Engineer: The target is a bacterial cytidine deaminase, with this sequence: MTNDELLREAEKAAENSYCKYSHFRVGAALLCADGSVFRGCNIENSSYSLTNCAERTAIFKAVSEGVREFSAIAIVGGDGDLSSPCYPCGACLQVMSEFCGGDLRIILTDGEHTLDELMPARFRL

The starting minibinder is: GKEELKEFLLNEDKLAELVKGASEEEVRKIVEEGIELAKKYGISKQIVSYFLMNIYFAVTYLERSKGKKPEQNKFILEKIKEYQ

Computed backbone of the complex, before any changes:
């Protein structure tokens, strides 16, 4: 699975976005160690705290199926075209850090990053 | 009072609404004022840490449509580090 192929899977996921409040579609494609892919889209709620980002949708689907080993996640987002990079929010980075090592590849439209690069400090509560 | 302030500092939805559309300077003032009030009322460092983390989560969520990287909110991150 190439980075471009995984980005295309994320684009497919964005088509199902439920984003009536922001009109900003997000799609994510989570690549597991066994080569399987879990897709997720953002699922908004009128209560901000109940909104679920695309990244978390994909991760929670995989975890609920018993999958624990992940190698990459591709993320796209936009209010029209999906060409501008859509960086994960802090909450999604926190969730990634719960299940993934700092070497998790985060693939955006501007290139490849790692979890360690995008998450300067882990929050311990 | 103290209990009402604690409840506000932990309310994810109210904090997200507070920072909605806020400039970076306005977010800085919100953070500084929240910390100042917490000190005034003797709010624990742990509650302040949750407040800061929730502001950071809300700001980065609201700003992702602008292509911003999470580390570009350096002021909030430095405050979070101070309270952990």

Analyst: All structures and binding effects discussed here are computed, not measured.

Engineer: What does F57M/P70H/L77R do to the starting binder?

Analyst: It gives a large predicted loss. The binder's Phe57 lies against target Gly90, Ala91, Gln94 and Phe123, while its Pro70 and Leu77 meet target Leu93 and Pro120, respectively. The variant has no reliable placement. Disturbing these largely nonpolar contacts may be why, though no single edit can be blamed.

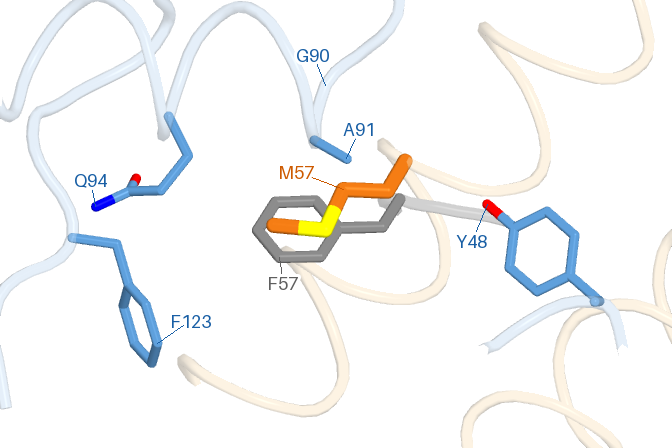
F57M near target Gly90, Ala91, Gln94 and Phe123, with the old side chain gray, the new one orange and target residues blue. These views use one predicted model apiece and draw its polar contacts as dashes; the description keeps to bonds found in a majority of the models.

Engineer: Back on the starting design, how does D13G/E71P/L77M fare?

Analyst: Computed binding goes down sharply. In the binder's second helix, Asp13 hydrogen-bonds to target Ser47 and Ser49 and the backbone of Tyr48 and Ser49. Glycine has no side chain to do this, which may explain why no dependable complex emerges. The other edits alter binder residues near target Pro120.

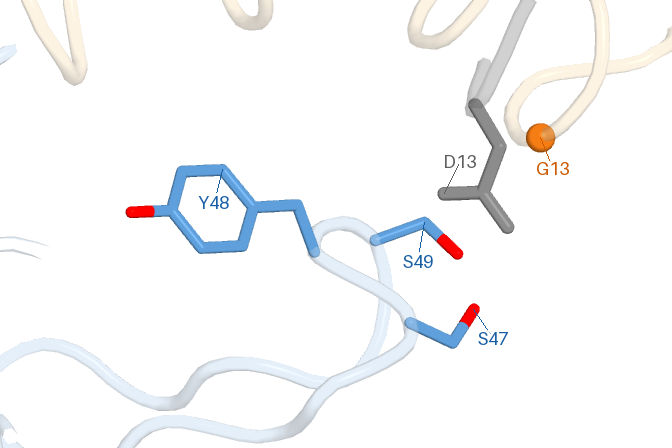
D13G beside target Ser47, Tyr48 and Ser49.

Engineer: And M53F/R64K/L77R?

Analyst: It comes out far behind the start in the prediction. Binder Met53 rests on target Phe123 and Leu125, and binder Arg64 forms a salt bridge with target Glu55. The new binding mode is uncertain. Only L77R changes chemical class, bringing charge beside target Pro120, but its effect isn't isolated.

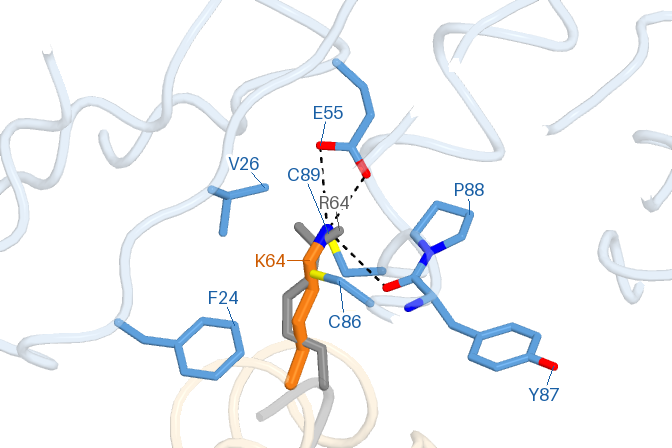
R64K with target Glu55, Cys86 and Tyr87.

Engineer: What happens with M53Y/S65N/G67K?

Analyst: Predicted affinity falls steeply, and the binder finds no clear position. Tyrosine adds a hydroxyl near target Phe123, and asparagine replaces a serine touching target Phe24. Binder Gly67 only skims the target, so losing it might matter more for loop shape than for contact.

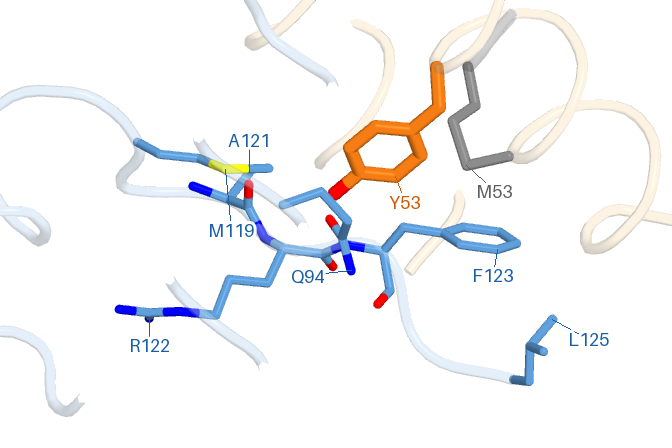
M53Y near target Ala121, Phe123 and Leu125.

Engineer: How about P70R/E71D/L77A?

Analyst: That is a large predicted loss. The binder's loop gives up its proline contact with target Leu93, and neither new loop residue engages steadily. Binder Ala77 still reaches target Pro120, with less nonpolar surface to offer. A new hydrogen bond from binder Tyr61 to target Glu44 apparently doesn't compensate.

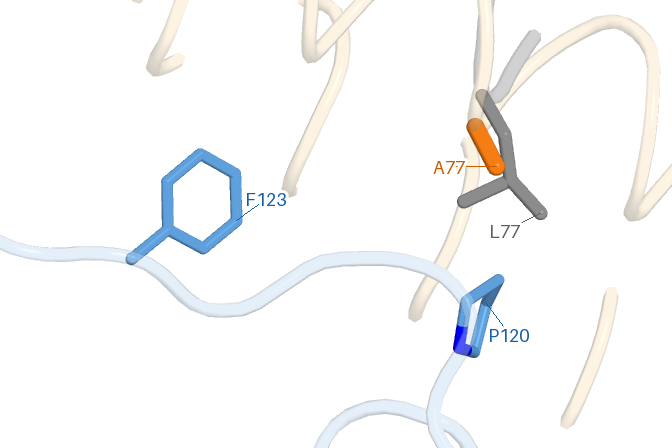
L77A beside target Pro120 and Phe123.

Engineer: What comes of Y50V/M53F/E71G?

Analyst: A large predicted gain, making this the best design so far. In the binder's fourth helix, Val50 meets target Phe123, where tyrosine met Leu125. Binder Phe53 lies along target Ala121, Arg122 and Phe123, where methionine reached Phe123 and Leu125. Binder Gly71 hardly engages, much like the glutamate before it.

The binder's Tyr56 and Ile80 also pick up target Pro120 and Ala121, respectively. A snugger hydrophobic fit along the target's C-terminal tail is a plausible reason, though the edits' contributions can't be separated.

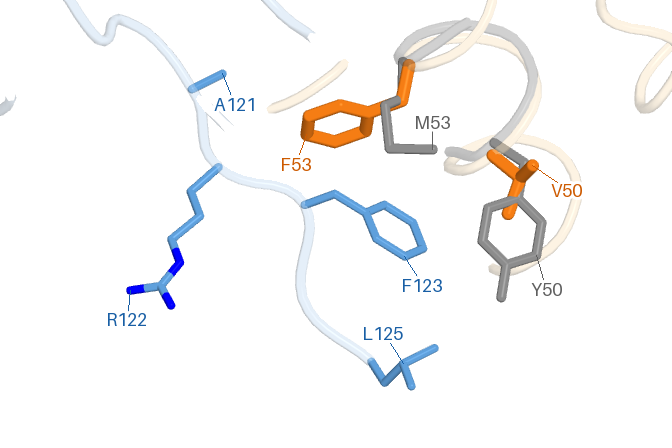
M53F and Y50V with target Ala121, Arg122, Phe123 and Leu125.

Engineer: Carrying those edits forward, what does E12R/A16R/F53V do?

Analyst: It is predicted to diminish binding greatly, leaving no trustworthy arrangement. Binder Glu12 and Ala16 sit against target Tyr48, where long, positive arginines may crowd or repel each other. Valine also lacks the reach of binder Phe53 along the target's tail.

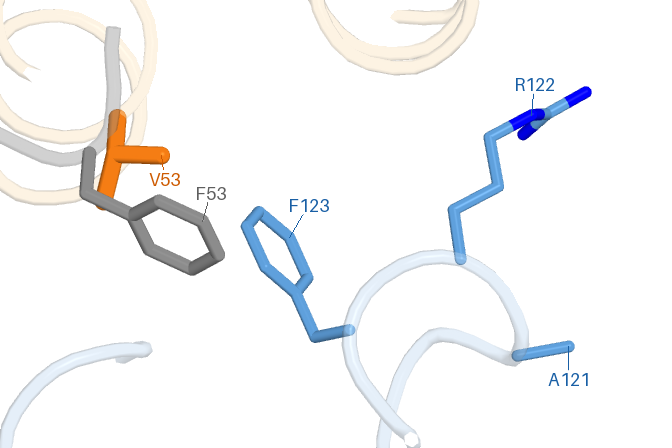
F53V beside target Ala121, Arg122 and Phe123.

Engineer: What about E12Q/F53L/R64Q?

Analyst: Computed binding drops a long way below the best design so far, and the placement is unreliable. Binder Arg64 pairs with target Glu55 and hydrogen-bonds to the target's Tyr87 backbone. Neutral glutamine cannot preserve a salt bridge. The binder also loses its Phe53 ring and a negative charge near target Ser49.

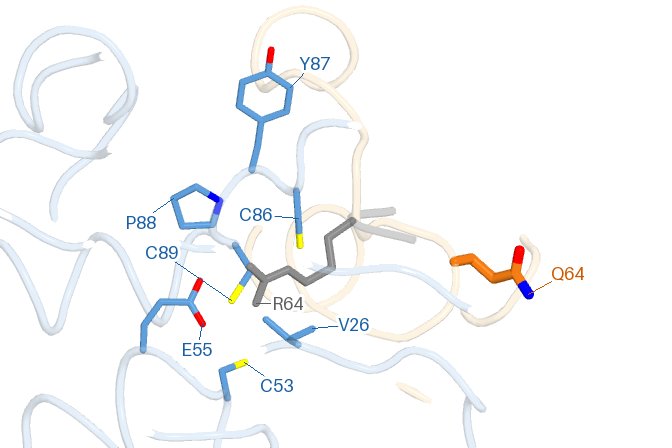
R64Q, laid onto the earlier design's pose, near target Glu55, Tyr87 and Pro88.

Engineer: And T60S/R64K/S65H?

Analyst: Predicted affinity rises, so this becomes the best design so far. Binder Ser60 keeps threonine's contact with target Cys89 and its hydrogen bond to the Gly90 backbone. Binder Lys64 retains the links to target Glu55 and Tyr87, while trading contact with Pro88 for Val26 and Cys86. Binder His65 meets target Phe24, as serine did, and binder Lys69 gains target Leu118.

The slimmer lysine may fit better while preserving the charge, but that is an inference. With M53F and R64K both now accepted, L77R looks the likelier problem in round three, although the backgrounds differ.

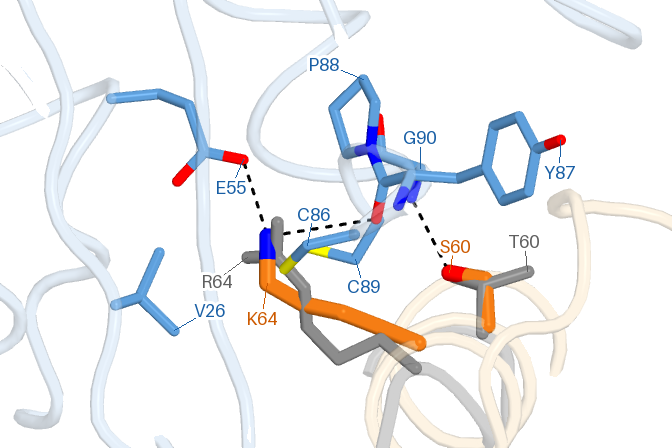
R64K and T60S among target Val26, Glu55, Cys86, Tyr87, Cys89 and Gly90.

Engineer: With those kept too, how does F57W/K69L/Q84L do?

Analyst: It falls far behind in the prediction, without a well-defined complex. Tryptophan may be too bulky where binder Phe57 meets the target helix at Gly90 and Ala91. The other edits replace binder Lys69, which lies against target Tyr87 and Leu118, and binder Gln84, which hydrogen-bonds to the target's Arg122 backbone.

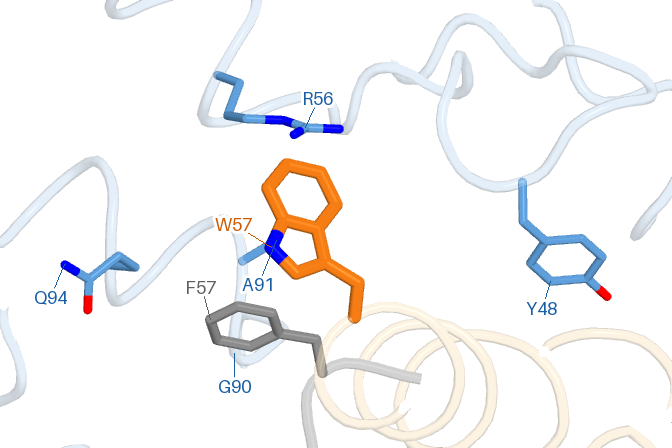
F57W near target Gly90, Ala91 and Gln94.

Engineer: What is the result of F53Y/K69L/Q84D?

Analyst: A large predicted loss, with the new contacts unresolved. Tyrosine adds a hydroxyl against the target's tail, which could be costly if buried without a partner. Aspartate is shorter than binder Gln84 and cannot donate a side-chain hydrogen bond. K69L recurs from the previous round, again in company.

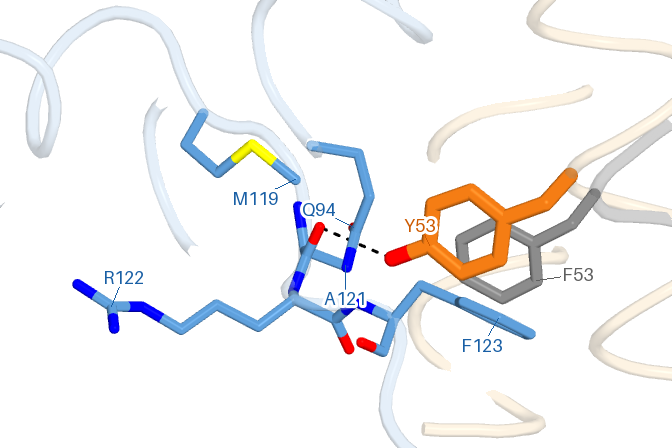
F53Y with target Ala121, Arg122 and Phe123.

Engineer: Suppose the edits are E12K/S60K/K64E.

Analyst: Computed binding goes down heavily, and no convincing pose remains. K64E puts a negative charge where the binder paired with target Glu55, so repulsion is plausible. S60K introduces a long chain at the close approach to target Cys89 and Gly90, while E12K reverses a charge beside target Ser49.

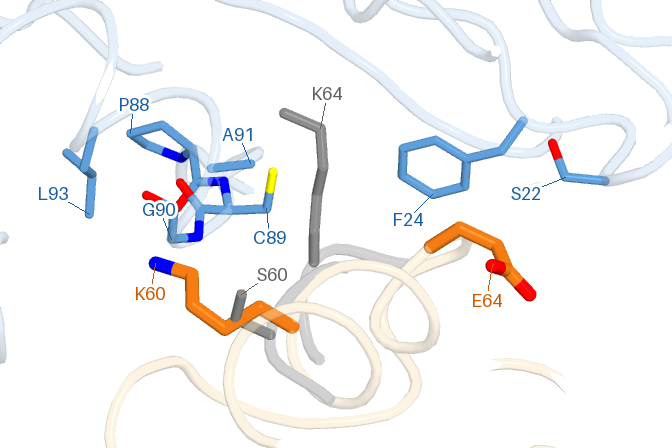
K64E and S60K, laid onto the earlier design's pose, near target Phe24, Cys89 and Gly90.

Engineer: Where does D13N/F53W/K64G land?

Analyst: Far behind the best design so far in the prediction, with its position in doubt. Glycine removes the binder's salt bridge to target Glu55 and its side-chain contacts with Val26 and Cys86. Asparagine alters the hydrogen bonding offered to target Ser47 and Ser49, and tryptophan enlarges the ring facing the tail. Any could contribute.

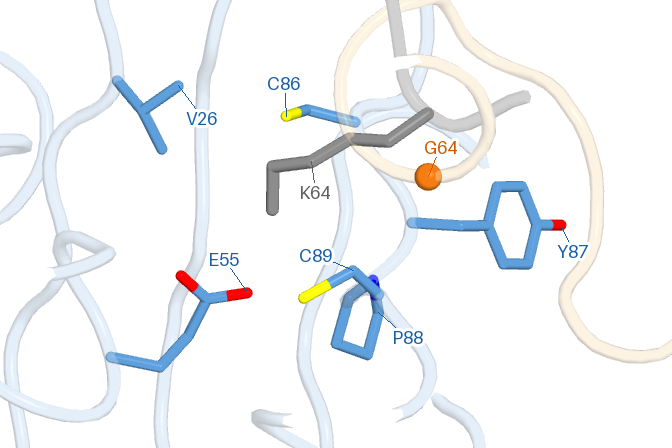
K64G with target Val26, Glu55, Cys86 and Tyr87.

Engineer: And E12R/D13L/S60L?

Analyst: That set is predicted to diminish binding severely, and its binding mode is unclear. Leucine cannot reproduce the side-chain hydrogen bonds of binder Asp13, and E12R removes the neighbouring acid too. In place of binder Ser60, leucine may also crowd target Cys89 and Gly90.

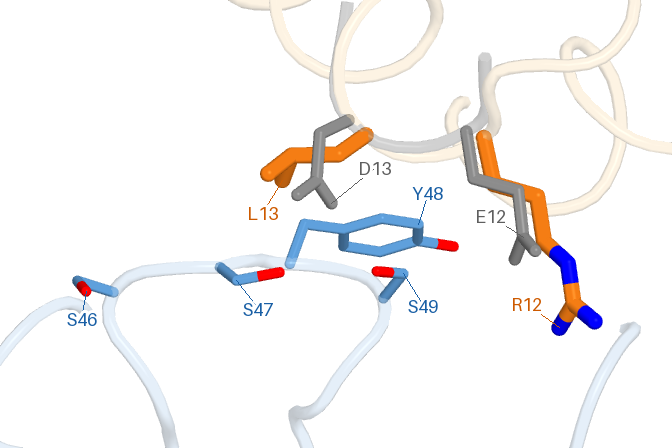
D13L and E12R, laid onto the earlier design's pose, beside target Ser47, Tyr48 and Ser49.

Engineer: How does V50Q/S60T/P70R compare?

Analyst: Predicted affinity falls sharply, with no secure placement. Threonine already served at binder position 60, so suspicion leans toward the other edits. Glutamine brings a polar group to target Phe123, and arginine replaces the compact proline nestled against target Leu93 and Pro120.

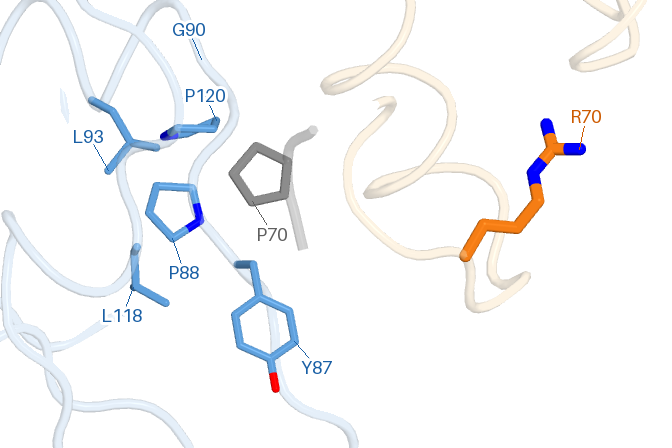
P70R, laid onto the earlier design's pose, near target Leu93 and Pro120.

Engineer: What does G67T/K69R/P70A give?

Analyst: A large predicted loss, and contacts too uncertain to describe. All these edits lie in the binder loop facing target Tyr87, Leu93, Leu118 and Pro120. Glycine permits unusual backbone angles and proline restricts them, so replacing both may reshape the loop, even though K69R conserves charge.

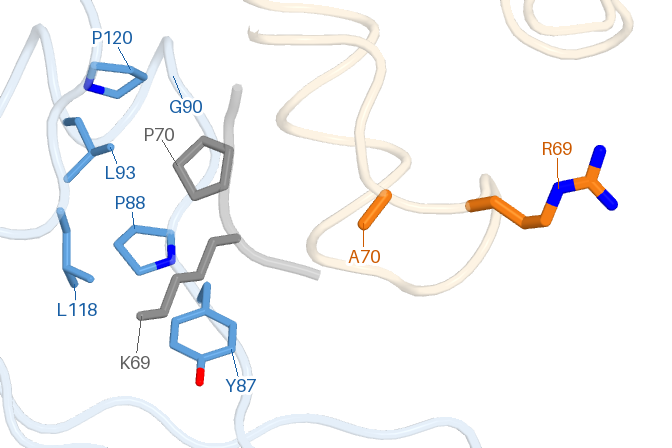
P70A and K69R, laid onto the earlier design's pose, with target Tyr87, Leu93, Leu118 and Pro120.

Engineer: What about D13N/F57I/L77G?

Analyst: Computed binding goes down greatly, and the complex is poorly defined. Asparagine resembles binder Asp13 but lacks its charge, and isoleucine offers no flat ring to target Gly90 and Ala91. Glycine removes the side chain touching target Pro120 and may loosen the binder's fifth helix.

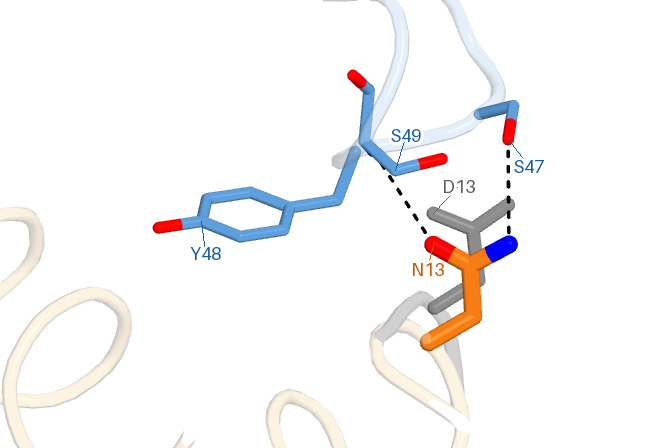
D13N beside target Ser47, Tyr48 and Ser49.

Engineer: How does A16M/Q46K/K64N turn out?

Analyst: It trails by a wide margin in the prediction. Binder Asn64 merely grazes target Cys89, without lysine's links to Glu55 and Tyr87. Binder Met16 loses alanine's contact with target Tyr48, and binder Lys46 makes no consistent contact from an already marginal position. The binder's Tyr61 and Lys69 also let go of target Cys89 and Leu118, respectively, suggesting a wider disturbance.

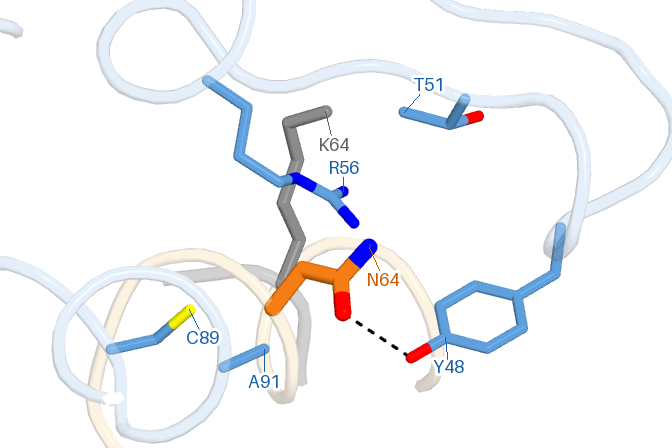
K64N, with the old binder laid onto the new pose, near target Tyr48, Thr51 and Cys89.

Engineer: And S49V/K68R/P70A?

Analyst: Predicted affinity falls a long way, leaving no credible pose. Binder Ser49 and Lys68 only brush target Phe123 and Tyr87, so their contacts explain little. Binder Pro70 sits against target Leu93 and Pro120, and every round replacing it comes out behind, which suggests it matters without proving it.

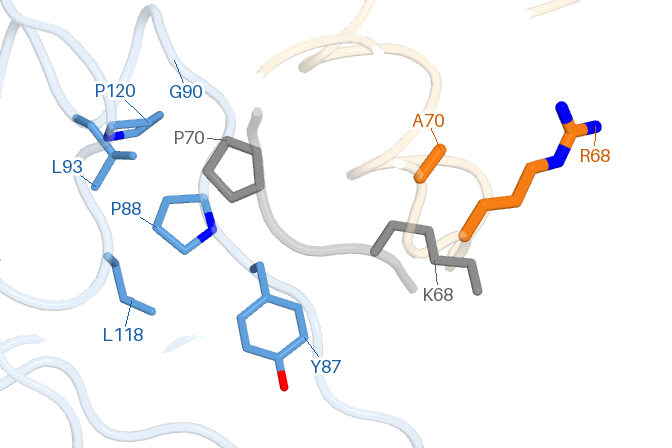
P70A and K68R, laid onto the earlier design's pose, near target Tyr87, Leu93 and Pro120.

Engineer: Which design is best overall?

Analyst: The one carrying Y50V/M53F/T60S/R64K/S65H/E71G, from rounds six and nine, comes out far ahead of the start, with a confidently predicted interface. Its sequence is: GKEELKEFLLNEDKLAELVKGASEEEVRKIVEEGIELAKKYGISKQIVSVFLFNIYFAVSYLEKHKGKKPGQNKFILEKIKEYQ

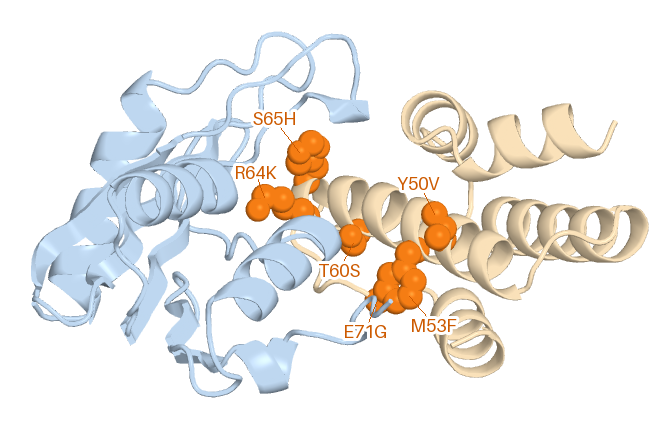
The whole final complex, with the target pale blue, the binder pale orange and side chains that differ from the start as orange spheres.

Engineer: What does this target want from a binder?

Analyst: Edits always come in groups here, so each preference is an inference. The predictions favor an interface centred on the binder's fourth helix, with a positive residue at 64, lysine in the best design, facing target Glu55. They favor small serine or threonine at binder position 60 beside target Cys89 and Gly90, and phenylalanine at binder positions 53 and 57 against the target's tail and its Gly90 helix. Binder Val50, Tyr56, Tyr61 and His65 extend that surface.

On the flanks, the predictions favor binder Asp13 for hydrogen bonds to target Ser47 through Ser49, with Glu12 and small Ala16 alongside it on the binder. They also favor keeping binder Lys69 against target Tyr87, and nonpolar binder Pro70 and Leu77 around target Leu93 and Pro120.

In the binder, they argue against neutralizing or reversing the charge at 64, replacing Asp13 or Pro70, putting long side chains at 16 or 60, and assuming that any aromatic or hydrophobic residue can stand in for phenylalanine.